A leucine flanked by an arginine and a lysine is the most distinctive residue of this site, on a DUF424 domain-containing protein from the TACK group.

Target sequence: MNSWIRGKDLLVAVCDADILGKTFREGRLKIEVKESFYGGKLVSLEEALAALKEASIGNIVGKEIVKSAIEEGIIHKDAVIWIGGQPHAQFIKMFYW

Starting antibody Fv: VH: EVQLVESGGGLVQPGGSLRLSCAASGFIFSIFYMSWVRQAPGKGLEWVSLIDDDGETDYADSVKGRFIISRDNSKNTLYLQMNSLRAEDTAVYYCARGPVIYIFDVWGQGTTVTVSS VL: DIQLTQSPSFLSASVGDRVTITCRASQGIIQSLAWYQQKPGKAPKLLIYGISLLLSGVPSRFSGSGSGTEFKLTISSLQPEDFATYYCQQIYPDEPTTFGQGTRLEIK

Modelled complex:
């Protein structure tokens, strides 16, 4: 799990531990599960979900974290894109007005 | 405050070249996918090119071989080198940010490119 | 390429009306769809991603729906600030991302 703060934005990136460093492709779409983006700190599932609840931008890859994030209401199943057998989801919180 | 500010547009003759810049601020530029999206006068949106966080690029077929997207993470700047310009390249060119996938959550104000004799 | 066809291309409506804009894909089951709002002289703004998911701050009168090749943007009660051009955008693994041709929504 990694996080970044700049101004008001908190970006949290999480992946399942077993896919860190791997690349998944389908057509023109690619998920590269880079350690620099998704790595950083090994955390429990509970810790990852807590961090994602605080995030303004969330980016998650992997069957376990995506399933749990849906169950916790952090992401909607419609936000999930499957690339090379791995689910990827993101959420974005911002005000238009 | 997240901002994207495009520059470098102008009037150019067919066959000419132009280099667009997009200055980014208020976020960690190096970890985002960046795109150019254009809009011809009175027309809809057209995706032009993407560069990912490690410099891999993709292009729309209409510009492949003529346009070169690049980024300088030390300057928080995205570039589009446009070569062999044609009348159909006349458009407002937008810089757009994507967290990982082709979802453009932040856009610049655009810069206008006119290709005319 | 996957072509997105929006209907109608132009719509005249009154404040308070319910309006629906349709986006139809030329092929396949697309993985994801987004909707953008653009006012004259301004850059587009993201409204909806993941077919149905509103960005925080987007008014609840906006909703997205659809599956397969047909998707809809609905405004349940049109407000003066909603007069704009609306674009759908598709994400599909084997094709470049593309936008619909746009739907211009004007006050009647």
């Amino acid at each position: 799990m990694n996080s970044w703060i700049r101004g008001k934005d908190l970006l949290v990136a999480v992946c399942d531990a077993d896919i860190l460093g791997k690349t998944f492709r389908e057509g023109r779409l690619k998920i590269e599960v880079k350690e620099s983006f998704y790595g950083g700190k090994l955390v429990s599932l509970e810790e990852a979900l807590a961090a994602l609840k605080e995030a303004s931008i969330g980016n998650i890859v992997g069957k376990e974290i995506v399933k749990s994030a849906i169950e916790e209401g952090i992401i909607h199943k419609d936000a999930v894109i499957w690339i090379g057998g791995q689910p990827h989801a993101q959420f974005i919180k911002m005000f238009y007005w | 405050e997240v901002q994207l500010v495009e520059s470098g547009g102008g009037l150019v003759q067919p066959g000419g070249s132009l280099r667009l810049s997009c200055a980014a601020s208020g976020f960690i530029f190096s970890i985002f996918y960046m795109s150019w999206v254009r809009q011809a006068p009175g027309k809809g949106l057209e995706w032009v090119s993407l560069i990912d966080d490690d410099g891999e690029t993709d292009y729309a077929d209409s510009v492949k071989g003529r346009f070169i997207i690049s980024r300088d993470n030390s300057k928080n700047t995205l570039y589009l080198q446009m070569n062999s310009l044609r009348a159909e390249d006349t458009a407002v060119y937008y810089c757009a940010r994507g967290p990982v996938i082709y979802i453009f959550d932040v856009w610049g104000q655009g810069t206008t490119v006119t290709v005319s004799s | 390429d996957i072509q997105l066809t929006q209907s109608p291309s132009f719509l005249s409506a009154s404040v308070g009306d319910r309006v629906t804009i349709t986006c139809r894909a030329s092929q396949g089951i697309i993985q994801s769809l987004a909707w953008y709002q653009q006012k004259p002289g301004k850059a587009p703004k993201l409204l909806i991603y993941g077919i149905s998911l509103l960005l925080s701050g987007v008014p609840s009168r906006f909703s997205g729906s659809g599956s397969g090749t047909e998707f809809k943007l609905t405004i349940s009660s049109l407000q003066p600030e909603d007069f704009a051009t609306y674009y759908c955008q598709q994400i599909y693994p084997d094709e470049p991302t593309t936008f619909g041709q746009g739907t211009r929504l004007e006050i009647k």

All structures and outcomes here come from computation, and no affinity has been measured. HC and LC mark the antibody's heavy and light chains, each numbered sequentially. That leucine is target Leu29, initially contacted by HC Tyr102, LC Ile91 and LC Pro93.

## Variant 1: CDR-H3 and CDR-L3

With HC Y102D and LC I91T, predicted affinity is lower. Both original side chains rest against target Leu29, and smaller, polar replacements probably cover it poorly. The variant has no reliable pose to confirm this.

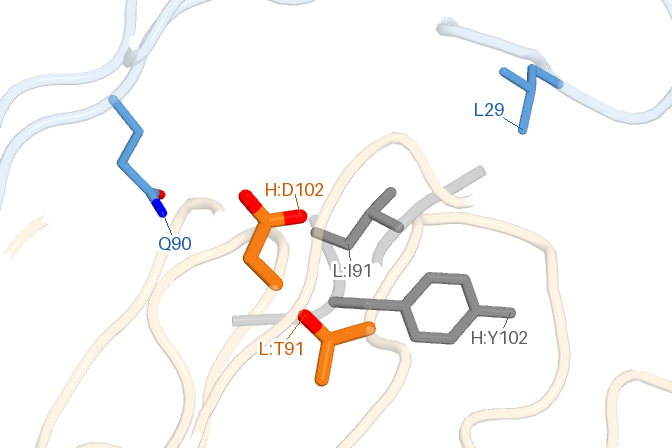
HC Y102D and LC I91T near target Leu29 and Gln90, with old side chains gray, new ones orange and target residues blue. In every panel, a dashed line is a polar contact in that particular model; the discussion ignores those that don't recur across predictions.

## Variant 2: CDR-H2, CDR-L2 and CDR-L3

HC Y59W, LC G50E and LC P93L together are predicted to bind worse. In the parent sequence, HC Tyr59 and LC Pro93 hydrogen-bond through their backbones to target Arg28, and the proline also contacts target Glu26 and Leu29. LC Gly50 grazes target Asp78, which could repel a glutamate. The new pose is uncertain, leaving the cause open.

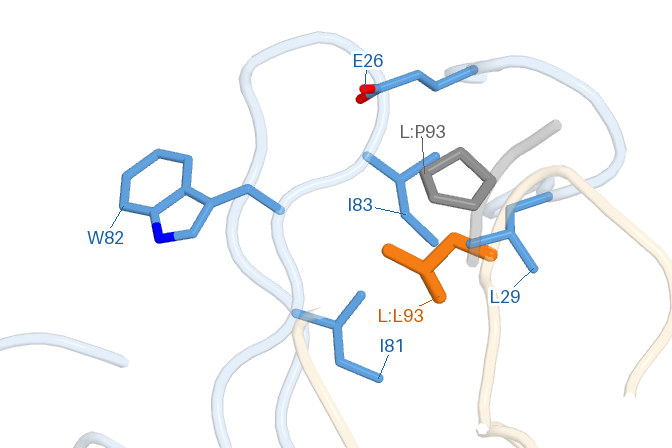
LC P93L, laid onto the earlier pose, near target Glu26, Leu29 and Ile81.

## Variant 3: CDR-L3

LC Y92S, D94H and P96E leave predicted affinity about the same. LC Ser92 brushes target Leu29, and LC His94 settles against target Glu26. However, LC Glu96 makes less contact with target Arg28 than the proline does, and LC Ile91 loses Leu29. These shifts may cancel, and the edits are dropped.

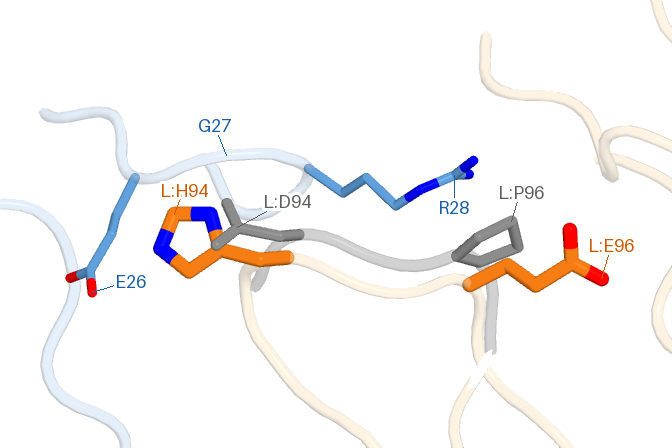
LC D94H and P96E beside target Glu26, Gly27 and Arg28.

## Variant 4: CDR-H1 and CDR-L3

The pair HC I31L and LC Y92F is predicted to be helpful. HC Leu31 keeps the isoleucine's contact with target Phe37 and adds target Trp4, so its different branching seems to suit this aromatic patch. LC Phe92 only skims target Leu29, where the tyrosine has no stable contact. Both edits enter the parent sequence.

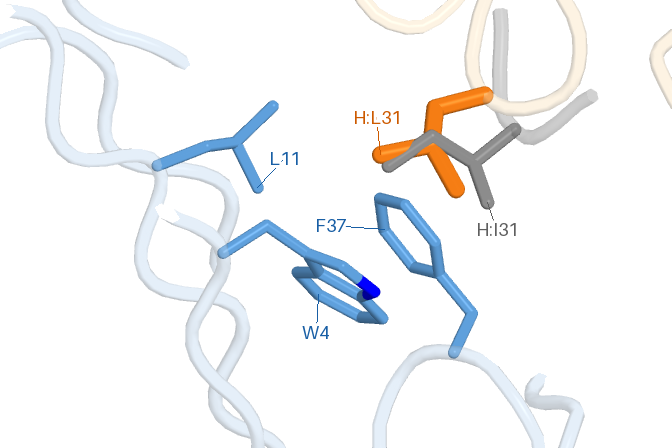
HC I31L among target Trp4, Leu11 and Phe37.

## Variant 5: CDR-H2 and CDR-L1

Predicted affinity is much lower with HC D53P and LC Q31D. Proline cannot reproduce the salt bridge from HC Asp53 to target Lys34. LC Gln31 lies against target Ile81 and hydrogen-bonds to the backbone of target Trp82, which a shorter, acidic side chain may fail to do. No dependable pose emerges, and either edit could be responsible.

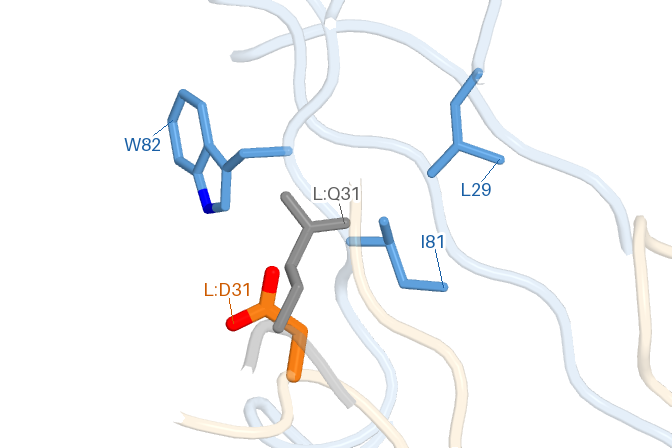
LC Q31D near target Leu29, Ile81 and Trp82.

## Variant 6: CDR-H1, CDR-H3 and CDR-L2

Combining HC G26D, HC Y102F and LC S52D is predicted to be very harmful, and leaves the pose unresolved. LC Ser52 hydrogen-bonds to target Asp78 in the parent sequence, so aspartate there would plausibly be repelled. HC Gly26 only grazes target Arg6, while phenylalanine at HC 102 keeps the ring that meets target Leu29. Neither HC edit can be cleared, though.

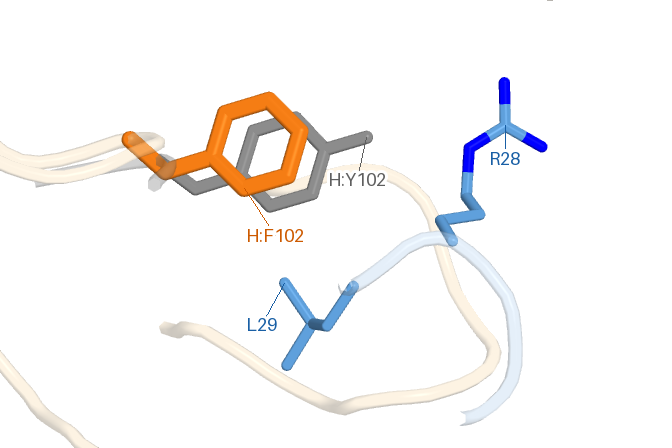
HC Y102F beside target Arg28 and Leu29.

## Variant 7: CDR-H3 and CDR-L2

The variant with HC P99L, HC V100H and LC L53V is predicted to bind better. HC Leu99 keeps the proline's packing against target Gln90 and Ile92, without its backbone hydrogen bond. HC His100 stays hydrogen-bonded to Gln90 and reaches target Ile81 and Ala89 too. LC Val53 retains target His76 but loses Ala79 in this model. Elsewhere, HC Arg97 gains a hydrogen bond to target Tyr96, and HC Glu56 loses a salt bridge to target Arg25.

Histidine's broader coverage may explain the gain, but no edit is isolated. All three are carried forward.

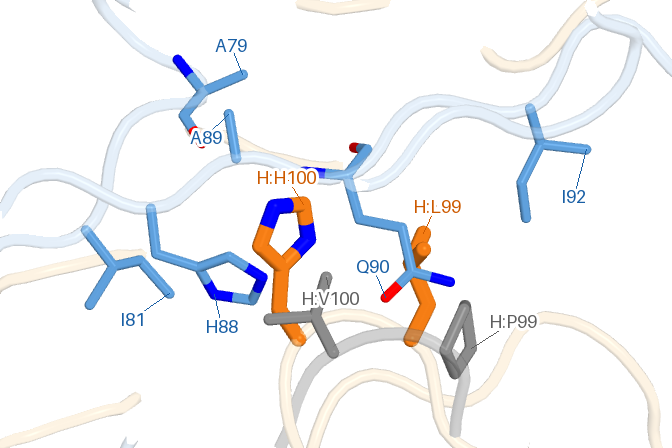
HC P99L and V100H near target Ile81, Ala89, Gln90 and Ile92.

## Variant 8: CDR-H2, CDR-L2 and CDR-L3

For HC Y59L, LC S56D and LC I91F, predicted affinity is far lower. The original residues hydrogen-bond to target Arg28, hydrogen-bond to the backbone of target Lys93, and contact target Leu29, respectively. Aspartate might disturb the serine's bond, or phenylalanine might crowd Leu29, but there is no trustworthy pose to check.

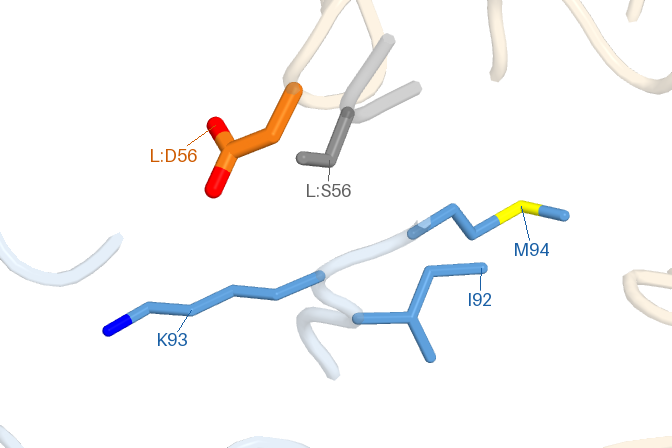
LC S56D beside target Ile92, Lys93 and Met94.

## Variant 9: CDR-L3

Reverting LC F92Y is predicted to be harmless, with no clear gain. Phenylalanine has no persistent contact here, and tyrosine merely brushes target Leu29. This suggests that HC Leu31 accounts for variant 4's improvement. LC Phe92 stays.

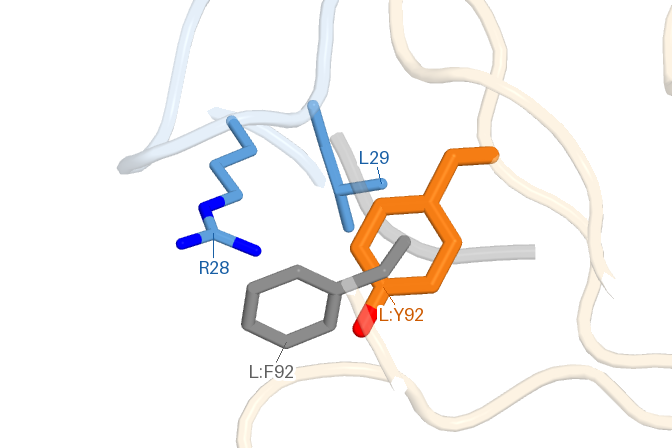
LC F92Y near target Arg28 and Leu29, with the old binder laid onto the new pose.

## Variant 10: CDR-L2

LC G50A alone is predicted to be harmful. Glycine sits lightly against target Asp78 and Ala79, whereas alanine presses on Ala79. Meanwhile, HC His100 loses target Ile81, Ala89 and its hydrogen bond to Gln90, meeting target Phe37 instead, and HC Ile101 takes over Ile81. Even a methyl group seems enough to shift the interface.

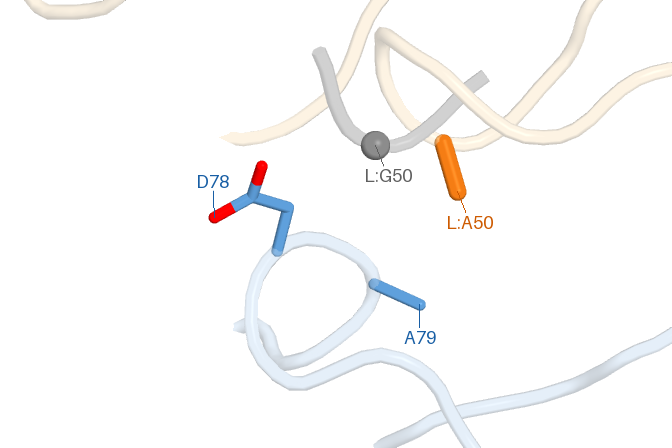
LC G50A beside target Asp78 and Ala79.

## Variant 11: CDR-H1 and CDR-H2

With HC L31I and D54H, the design is predicted to bind worse. HC Ile31 keeps target Phe37 but trades Trp4 for Leu11, while HC Phe32 loses target Leu11 and Ile57. HC His54 hydrogen-bonds to target Glu32 and Lys34, removing a like-charge pairing with the former but also a salt bridge with the latter. The result fits a preference for leucine at HC 31, although the lost bridge could contribute.

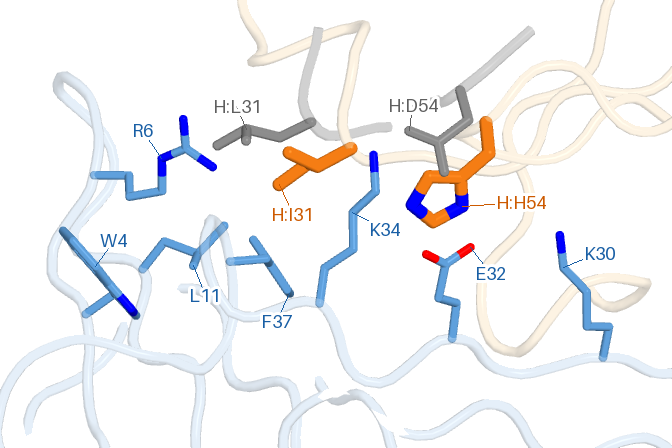
HC L31I and D54H near target Trp4, Leu11, Glu32, Lys34 and Phe37.

## Variant 12: CDR-H1

Predicted affinity hardly moves with HC F27Y. Either ring makes only glancing contact with target Arg6, so the hydroxyl apparently adds little. Contacts shift elsewhere without net benefit, and phenylalanine stays.

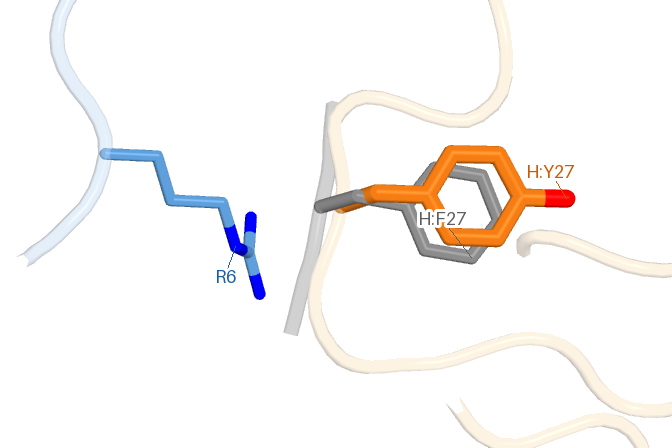
HC F27Y beside target Arg6.

## Variant 13: CDR-L1

LC Q31K gives higher predicted affinity. Lysine preserves glutamine's contact with target Ile81 and its hydrogen bond to the Trp82 backbone. It also lies against target Leu29 and forms a salt bridge with target Glu26. A long aliphatic stem with a positive tip seems to suit this mixed surface, and Glu26 could help explain variant 5's result with aspartate. Although HC His100's bond to target Gln90 and LC Pro59's contact with target Trp97 disappear in this model, lysine joins the parent sequence.

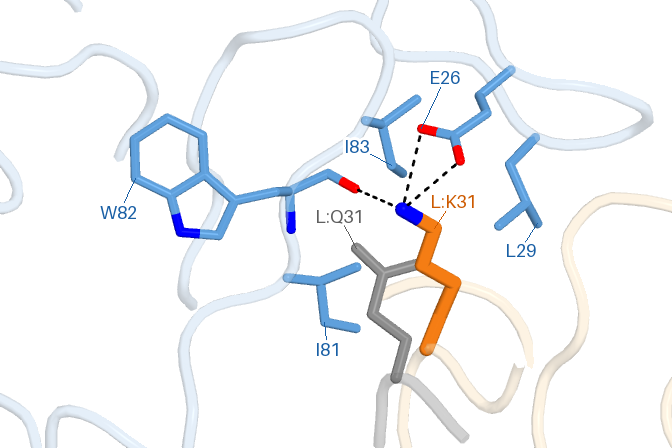
LC Q31K among target Glu26, Leu29, Ile81 and Trp82.

## Variant 14: CDR-L1

Together, LC I29N and I30T are predicted to be neutral. Neither position steadily touches the target before or after, which probably explains the tolerance. The edits are not kept.

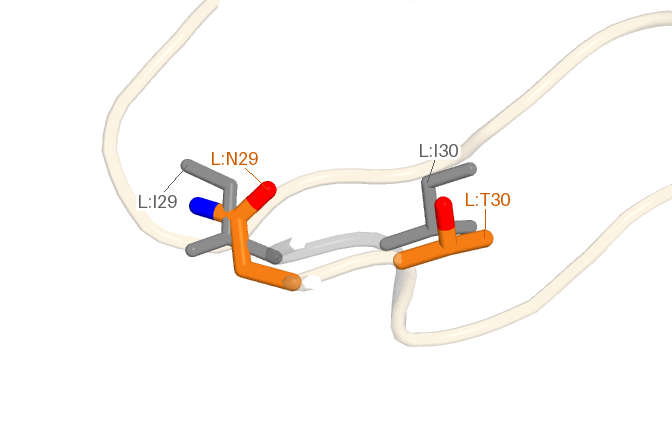
LC I29N and I30T, with no target residue close enough to draw.

## Variant 15: CDR-L1

LC L33A makes little difference to predicted affinity. Neither leucine nor alanine has a lasting target contact, and the parent sequence is retained.

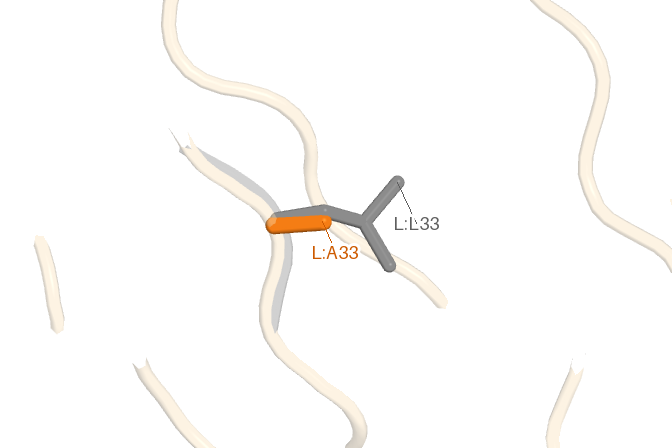
LC L33A, with no target residue near enough to show.

## What the predictions favor

The best design is variant 13, carrying HC I31L, P99L and V100H with LC Q31K, L53V and Y92F. It is predicted to bind far better than the start, with moderate confidence in the modelled interface.

Final sequence: VH: EVQLVESGGGLVQPGGSLRLSCAASGFIFSLFYMSWVRQAPGKGLEWVSLIDDDGETDYADSVKGRFIISRDNSKNTLYLQMNSLRAEDTAVYYCARGLHIYIFDVWGQGTTVTVSS VL: DIQLTQSPSFLSASVGDRVTITCRASQGIIKSLAWYQQKPGKAPKLLIYGISVLLSGVPSRFSGSGSGTEFKLTISSLQPEDFATYYCQQIFPDEPTTFGQGTRLEIK

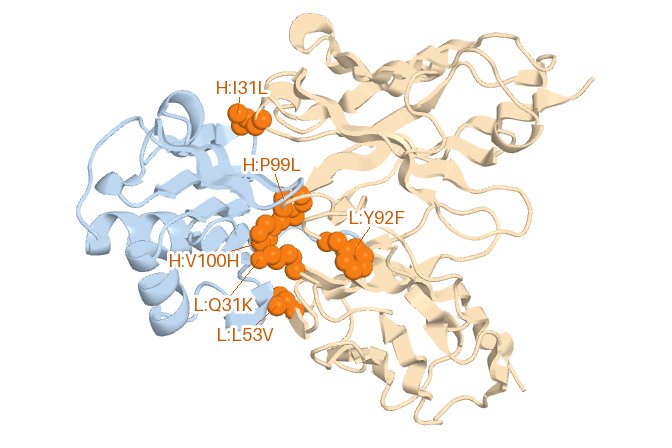
The final complex, with the target pale blue, the binder pale orange and side chains that differ from the start as orange spheres.

The predictions favor hydrophobic cover for target Leu29 from HC Tyr102, LC Ile91 and LC Pro93, alongside a long, positive side chain at LC 31 that reaches target Glu26. Leucine at HC 31 suits target Trp4 and Phe37. HC Leu99 and His100 meet the strand bearing target Gln90 and Ile92, though their support comes only as a group with LC Val53.

The models also retain acidic HC residues 52, 53, 54, 56 and 58 opposite target Arg28, Lys30 and Lys34. Small, polar serines at LC 52 and 56 hydrogen-bond to target Asp78 and the Lys93 backbone.

The clearest thing to avoid is added bulk at LC Gly50. With less certainty, since these edits come in groups, the predictions also disfavor acids at LC 31, 52 and 56, small polar residues at HC 102 and LC 91, and giving up salt bridges to target Lys34.